Designing a minibinder against a polymerase nucleotidyl transferase domain

How does a small protein hold on to a surface that is partly nonpolar and partly charged? Our target, a polymerase nucleotidyl transferase domain-containing protein from the TACK group of archaea, presents a helix with exposed alanines among long charged side chains, next to acidic loops and a strand. A binder must cover nonpolar surface while compensating any polar group that it deprives of water.

The target sequence: MKHGKRALEHLGNYREVSKRVKKMVRESWKDAEVYVFGSVVEGRVTAGSDIDILVVADGVTREDAIKMRARVAKDTDAPIELHVASRKEYENWYRRFAGRLEEVP

The starting binder, 78 residues long: QSGVMYFFVRNVDAPPGEAKFTVRRDNGTVYRVRVFVIPNEDSGTSDVLIVIRNVDEDDEDDREYVRELADDIVESLQ

The two are predicted to dock like this:
Amino acid sequence: MKHGKRALEHLGNYREVSKRVKKMVRESWKDAEVYVFGSVVEGRVTAGSDIDILVVADGVTREDAIKMRARVAKDTDAPIELHVASRKEYENWYRRFAGRLEEVP
Amino acid sequence: QSGVMYFFVRNVDAPPGEAKFTVRRDNGTVYRVRVFVIPNEDSGTSDVLIVIRNVDEDDEDDREYVRELADDIVESLQ
């Protein structure tokens, strides 16, 4: 079924997917840093895998993060898990425990 | 099946939030569901976006089940 192929294609094209997400995020949060981590970066992709994308930006409220996650989900069929963190949360948690973080150019 | 269906409902009486869960049918199909309850700044209501994955879009039974699931989710939020 071509829909199953589409999901696998997005997982294989995670760098292009993440670049599109970064562009969208930067429209709202101009200085945001964006990383990819998790199974796609570590080469452990399965049929149920997500693309874990971390957005580092300060001053983002819970409601703003919900709006951005919804916007991303509406824009692409890619199975994205969008994480939004402050600089402090990034330094104190993600850098230490998320495994390999691949910065999106 | 790896298809995706989207349901968008405006002006729902529900607080902002989000959820992620799976739903298993008796036939063994497992859907992955994301729910976004998005605040309207101009009102006390929200807009709800439901994304359901692993839907066979070419199967009428599958589409109908997922549509009813989405309706049930929206009703449960109110």

Every structure here is a prediction, and every statement about binding is inferred from those predictions without measurement. Each variant carries one substitution in the binder and is compared with the template, the best design so far.

Binder Phe36, on the third strand, lies against Arg69, Ala70 and Ala73 of the target helix. What happens with F36Q, which puts an amide in place of the ring?

Result: The variant is less likely to bind, by the model. No reliable pose emerges, so we cannot read its contacts. Glutamine is probably a poor cover for alanine methyl groups, which offer it no hydrogen bonds.

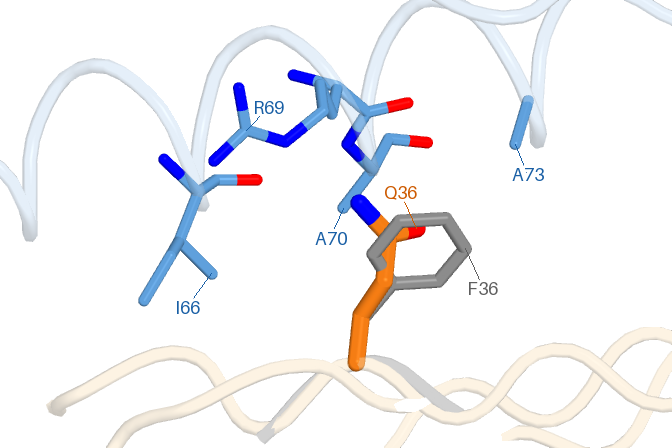
F36Q overlaid on the template's pose near target Ile66, Arg69, Ala70 and Ala73, with the old side chain gray, the new one orange and target residues blue. The close-ups each come from a single predicted structure, whose polar contacts are dashed; some don't hold up in repeat predictions, and the text doesn't count them.

What about F36I, which gives that same patch of the target a branched, nonpolar side chain?

Result: This is predicted to be harmful, and again the binder's placement is uncertain. Hydrophobicity alone seems insufficient, and isoleucine may lack the reach and flat face of a ring. Phe36 stays.

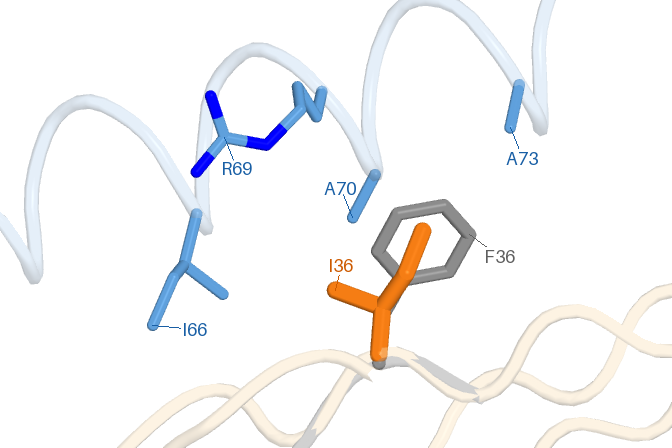
F36I overlaid on the template's pose, with target Ile66, Arg69, Ala70 and Ala73.

On the binder's first strand, Tyr6 forms a hydrogen bond with target Asp77. How does Y6K fare?

Result: It is expected to enhance affinity greatly, and it becomes the template. Lys6 forms a salt bridge with Asp77 and hydrogen bonds to the target backbone at Ala73, Lys74 and Thr76. Binder Leu49 also gains contact with target Ala73 and Lys74. The end of a helix exposes carbonyl oxygens and carries a partial negative charge, so an ammonium group probably suits this spot especially well.

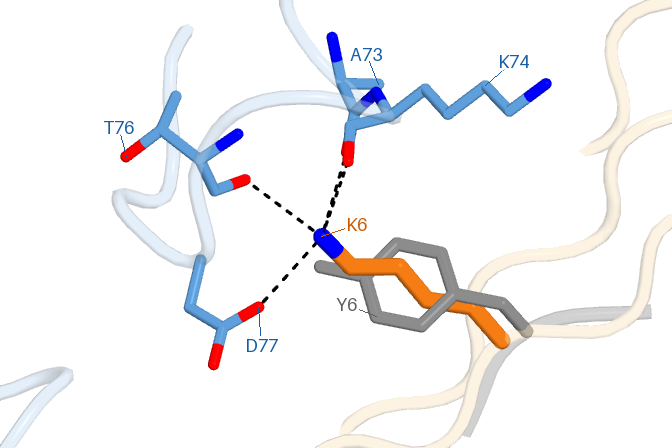
Y6K with target Ala73, Lys74, Thr76 and Asp77.

Binder Lys20, on the second strand, makes salt bridges to target Asp50 and Glu81. What does K20H do?

Result: The model makes this variant less likely to bind. His20 has no lasting contact with the target, and a new salt bridge from binder Arg32 to Asp50 does not make up the loss. Histidine is shorter and mostly uncharged at neutral pH, which likely makes it a poor partner for these carboxylates.

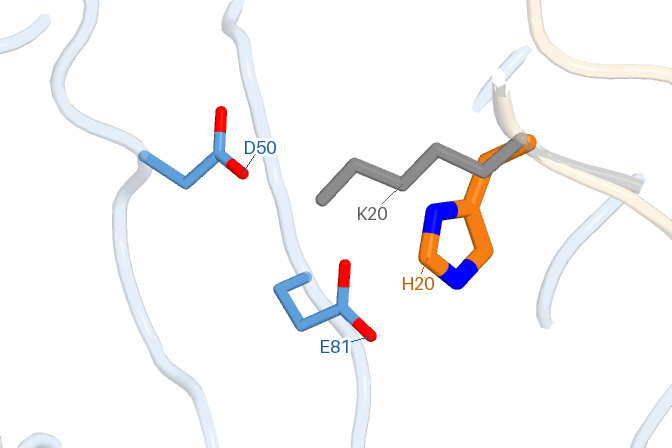
K20H with target Asp50 and Glu81.

Glu57, in a binder loop, rests against target His3. What follows from E57L?

Result: The substitution is predicted to be neutral, so the template is unchanged. Leu57 does not stay in touch with the target, suggesting that the glutamate's contact with His3 contributes little.

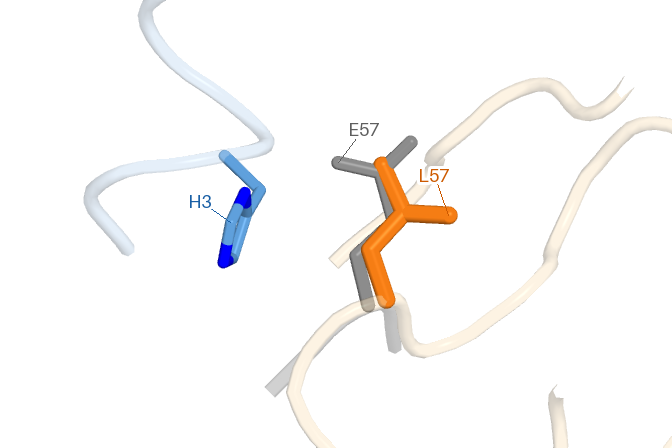
E57L with target His3.

In another binder loop, Pro16 touches target Glu63. How does the complex respond to P16L?

Result: The variant is more likely to bind, by the model, and Leu16 is carried forward. It keeps the contact with Glu63 and reaches target Ile66. Binder Ile38 gains target Ile66 and Lys67, while binder Pro39 leaves the target helix and binder Glu18 no longer leans on target Arg69. A larger hydrophobic group beside Ile66 is the likely benefit, although removing proline may also let the loop adjust.

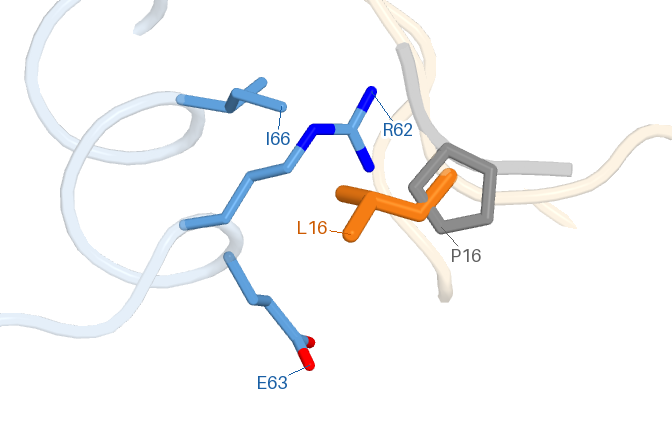
P16L with target Arg62, Glu63 and Ile66.

In this template, binder Glu57 forms a salt bridge with target Arg6. What does E57L do in this setting?

Result: Expected affinity is essentially unchanged, and Glu57 stays. The leucine again finds no stable partner. The salt bridge is probably exposed enough that water can replace it at little cost.

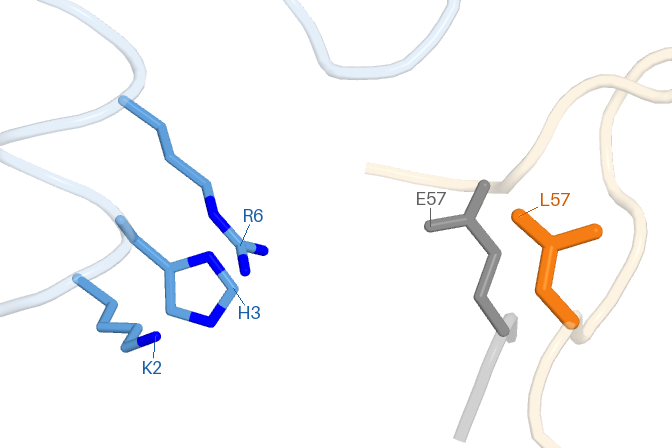
E57L with target Lys2, His3 and Arg6.

Binder Leu49, on the fourth strand, covers target Ala70, Ala73 and Lys74. What comes of L49M, with its longer, unbranched chain?

Result: It is predicted to be harmless but no improvement, and is not kept. Met49 covers the same residues. Elsewhere, binder Phe8 meets target Lys74, and the bridge from binder Glu57 to target Arg6 disappears. Either of these similarly sized nonpolar side chains appears to serve.

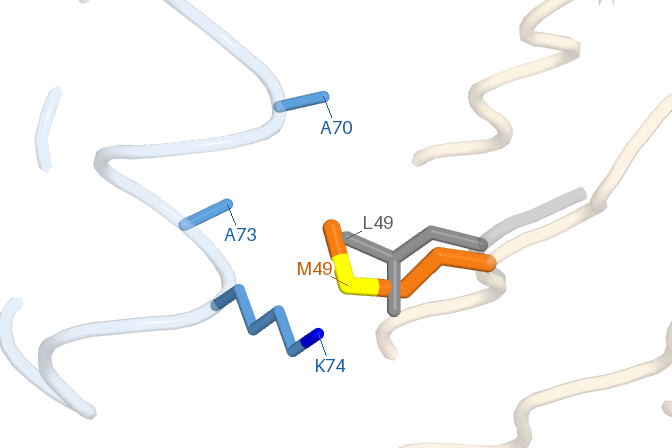
L49M with target Ala70, Ala73 and Lys74.

Asp56, in a binder loop, only grazes target His3. What if D56N removes its charge while preserving its shape?

Result: By the model, binding is about as likely as before, and the template stands. Asn56 holds no persistent contact, while binder Arg32 pairs with target Asp50. The charge at position 56 seems to matter little.

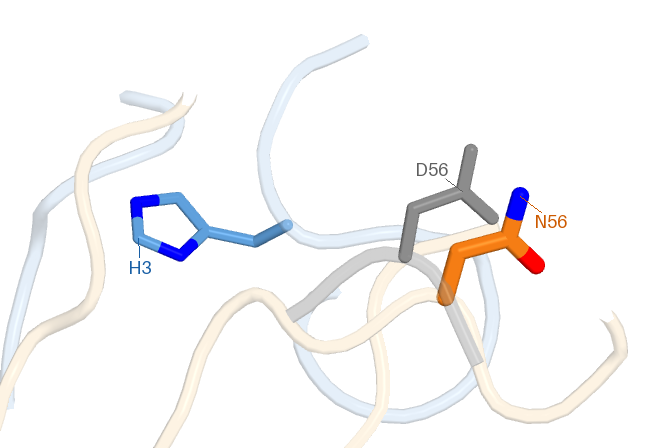
D56N with target His3.

We return to binder Phe36, lying over target Arg69, Ala70 and Ala73. What is the effect of F36Y, which adds a hydroxyl group?

Result: The prediction is neutral, so phenylalanine remains. Tyr36 covers the same patch. Nearby, target Asp50 exchanges binder Lys20 for binder Arg32 and Arg34, the latter moving away from target Arg69, which binder Glu18 now lies against. Since tyrosine is tolerated where glutamine and isoleucine are not, the aromatic ring is probably what counts.

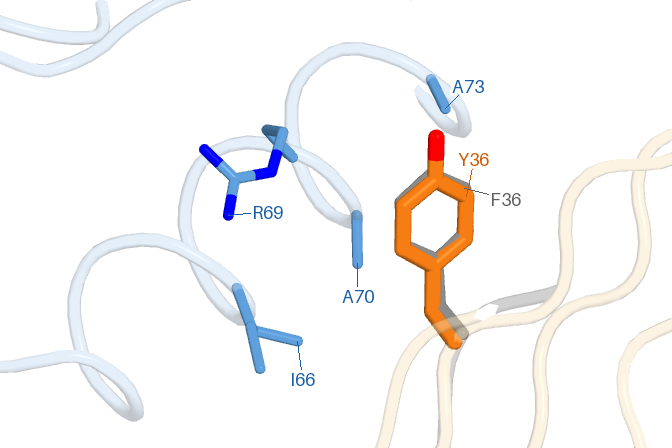
F36Y with target Ile66, Arg69, Ala70 and Ala73.

Asp72 sits on the binder's helix and has no sustained contact with the target. What does a charge reversal, D72R, bring?

Result: It is predicted to be beneficial and joins the template. Arg72 makes no lasting contact either, so the interface contacts do not explain the gain. An effect on the binder's own fold or overall charge is possible, but that is conjecture.

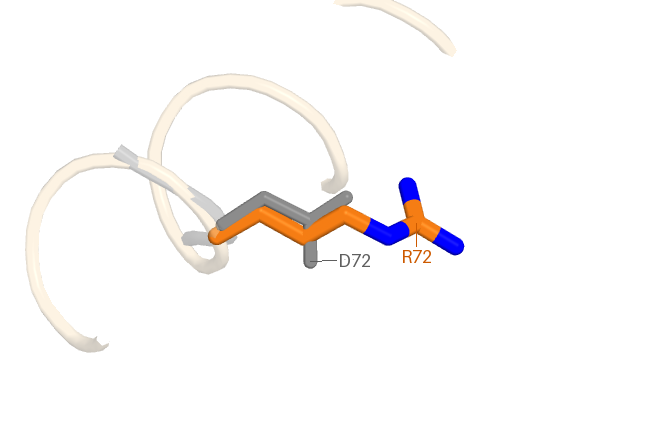
D72R, with no target residue close enough to draw.

Binder Leu16 nestles against target Glu63 and Ile66, with target Arg62 nearby. How does L16D compare?

Result: This substitution is expected to reduce affinity. Asp16 forms a salt bridge with Arg62 but gives up the leucine's contacts. Binder Pro39 returns to Glu63, and binder Lys6 fits less snugly against target Asp77. The new ion pair apparently cannot repay the loss of a nonpolar neighbor for Ile66.

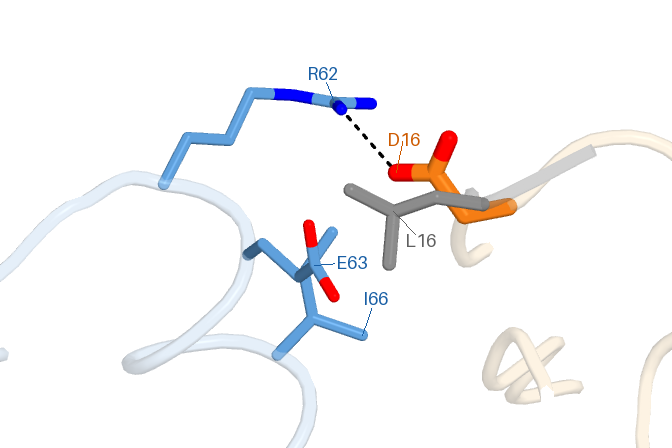
L16D with target Arg62, Glu63 and Ile66.

Binder Asp56 now forms a hydrogen bond with target His3. What happens when D56E lengthens it by one carbon?

Result: No appreciable change in affinity is predicted, and the aspartate stays. Glu56 keeps no regular contact, and binder Lys6 again sits less closely against target Asp77. As with asparagine, the outcome suggests that this position contributes little.

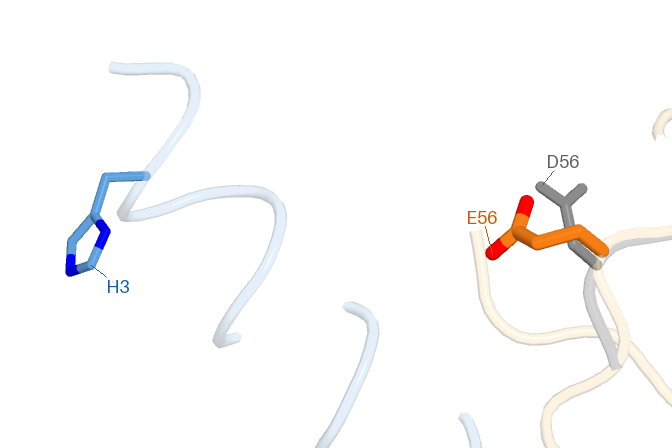
D56E with target His3.

Consider binder Leu16 again, against target Glu63 and Ile66. What does L16E, with a longer acidic side chain than aspartate, achieve?

Result: The model finds it deleterious, and leucine remains. Glu16 bridges to target Arg62 and still touches Glu63 and Ile66, so lost contact cannot be the whole explanation for both acids. More likely, a carboxylate is unwelcome beside hydrophobic Ile66 and negatively charged Glu63.

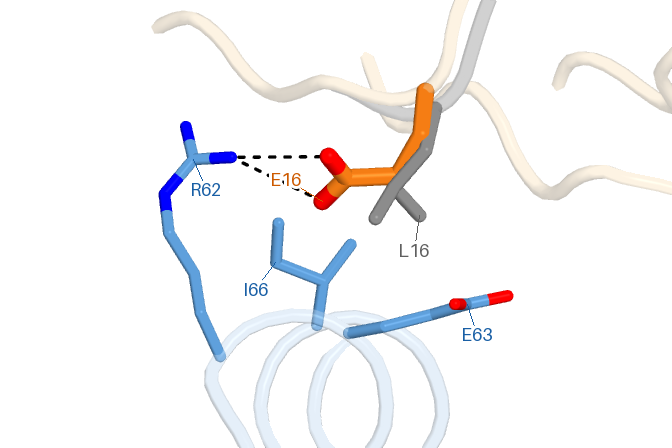
L16E with target Arg62, Glu63 and Ile66.

Binder Ile38, on the third strand, fits against target Ile66, Lys67 and Ala70. What do we get from the much larger side chain of I38W?

Result: The variant is less likely to bind, by the model, and is set aside. Trp38 retains Lys67 and Ala70 but loses Ile66. Binder Phe8 and Pro39 pick up target Lys74 and Glu63, respectively, without rescuing it. The rigid indole probably fits poorly in the space that isoleucine fills.

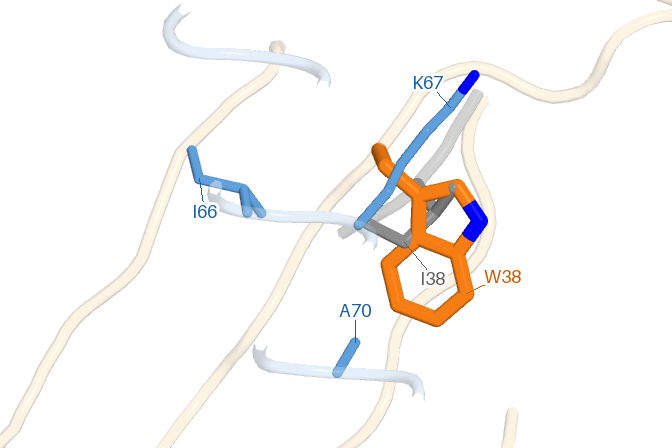
I38W with target Ile66, Lys67 and Ala70.

Binder Lys6 engages target Asp77 and the backbone of Ala73, Lys74 and Thr76. What does K6Y, restoring the original residue, do in the present template?

Result: It is predicted to be severely harmful, so lysine stays. Tyr6 still lies against Asp77 and forms hydrogen bonds with it and the Thr76 backbone. However, the salt bridge and the bonds to Ala73 and Lys74 are gone, and binder Leu49 loses Ala73. The reversal supports the inference that a neutral hydroxyl cannot replace an ammonium group at this helix end.

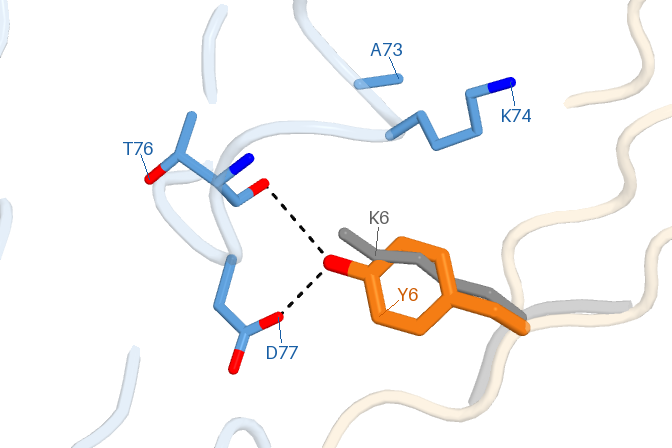
K6Y with target Ala73, Lys74, Thr76 and Asp77.

Val55, in a binder loop, just brushes target His3. What does the extra carbon of V55I do?

Result: It is predicted to be neutral and is not adopted. Ile55 forms no enduring contact, so the added bulk seems to find nothing to grip.

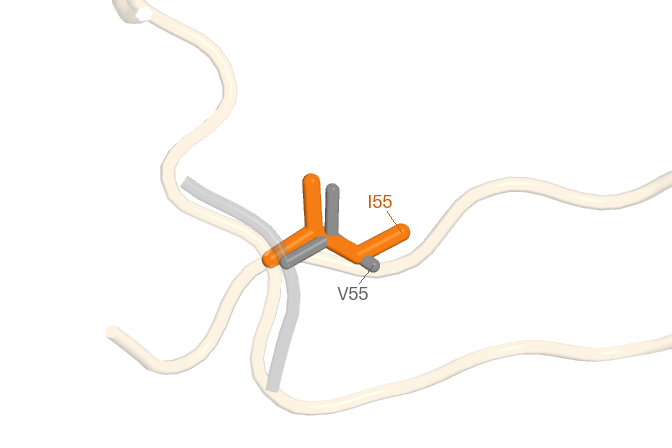
V55I, with no target residue near enough to show.

The best design overall is therefore Y6K/P16L/D72R. By the model, it is far more likely to bind than the starting design, and its interface is predicted with confidence.

Its sequence: QSGVMKFFVRNVDAPLGEAKFTVRRDNGTVYRVRVFVIPNEDSGTSDVLIVIRNVDEDDEDDREYVRELADRIVESLQ

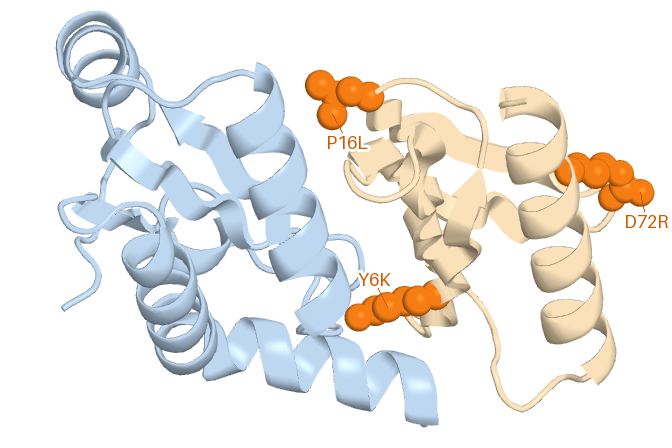
The final complex, with the target pale blue, the binder pale orange and the side chains that differ from the start as orange spheres.

So what does this target want? The predictions favor, above all, a lysine at binder position 6, where it meets target Asp77 and the backbone at the helix end. Along the target helix from Ile66 to Lys74, they favor largely nonpolar cover of the right shape: leucine at binder position 16, isoleucine at 38, an aromatic ring at 36, and leucine or methionine at 49. They also favor lysine at 20, facing the target's acidic Asp50 and Glu81, and arginine at 72, for reasons the contacts leave open.

In the final model, binder Glu18 and Arg34 pair with target Arg69 and Glu81, respectively, and binder Arg53 bonds to the target backbone at Asp77 and Ala78, but no variant tests these side chains. Binder positions 55 to 57, near target His3, appear indifferent to the substitutions tried. The predictions argue against tyrosine at 6, histidine at 20, glutamine or isoleucine at 36, tryptophan at 38, and an acid at 16, even when that acid gains a salt bridge.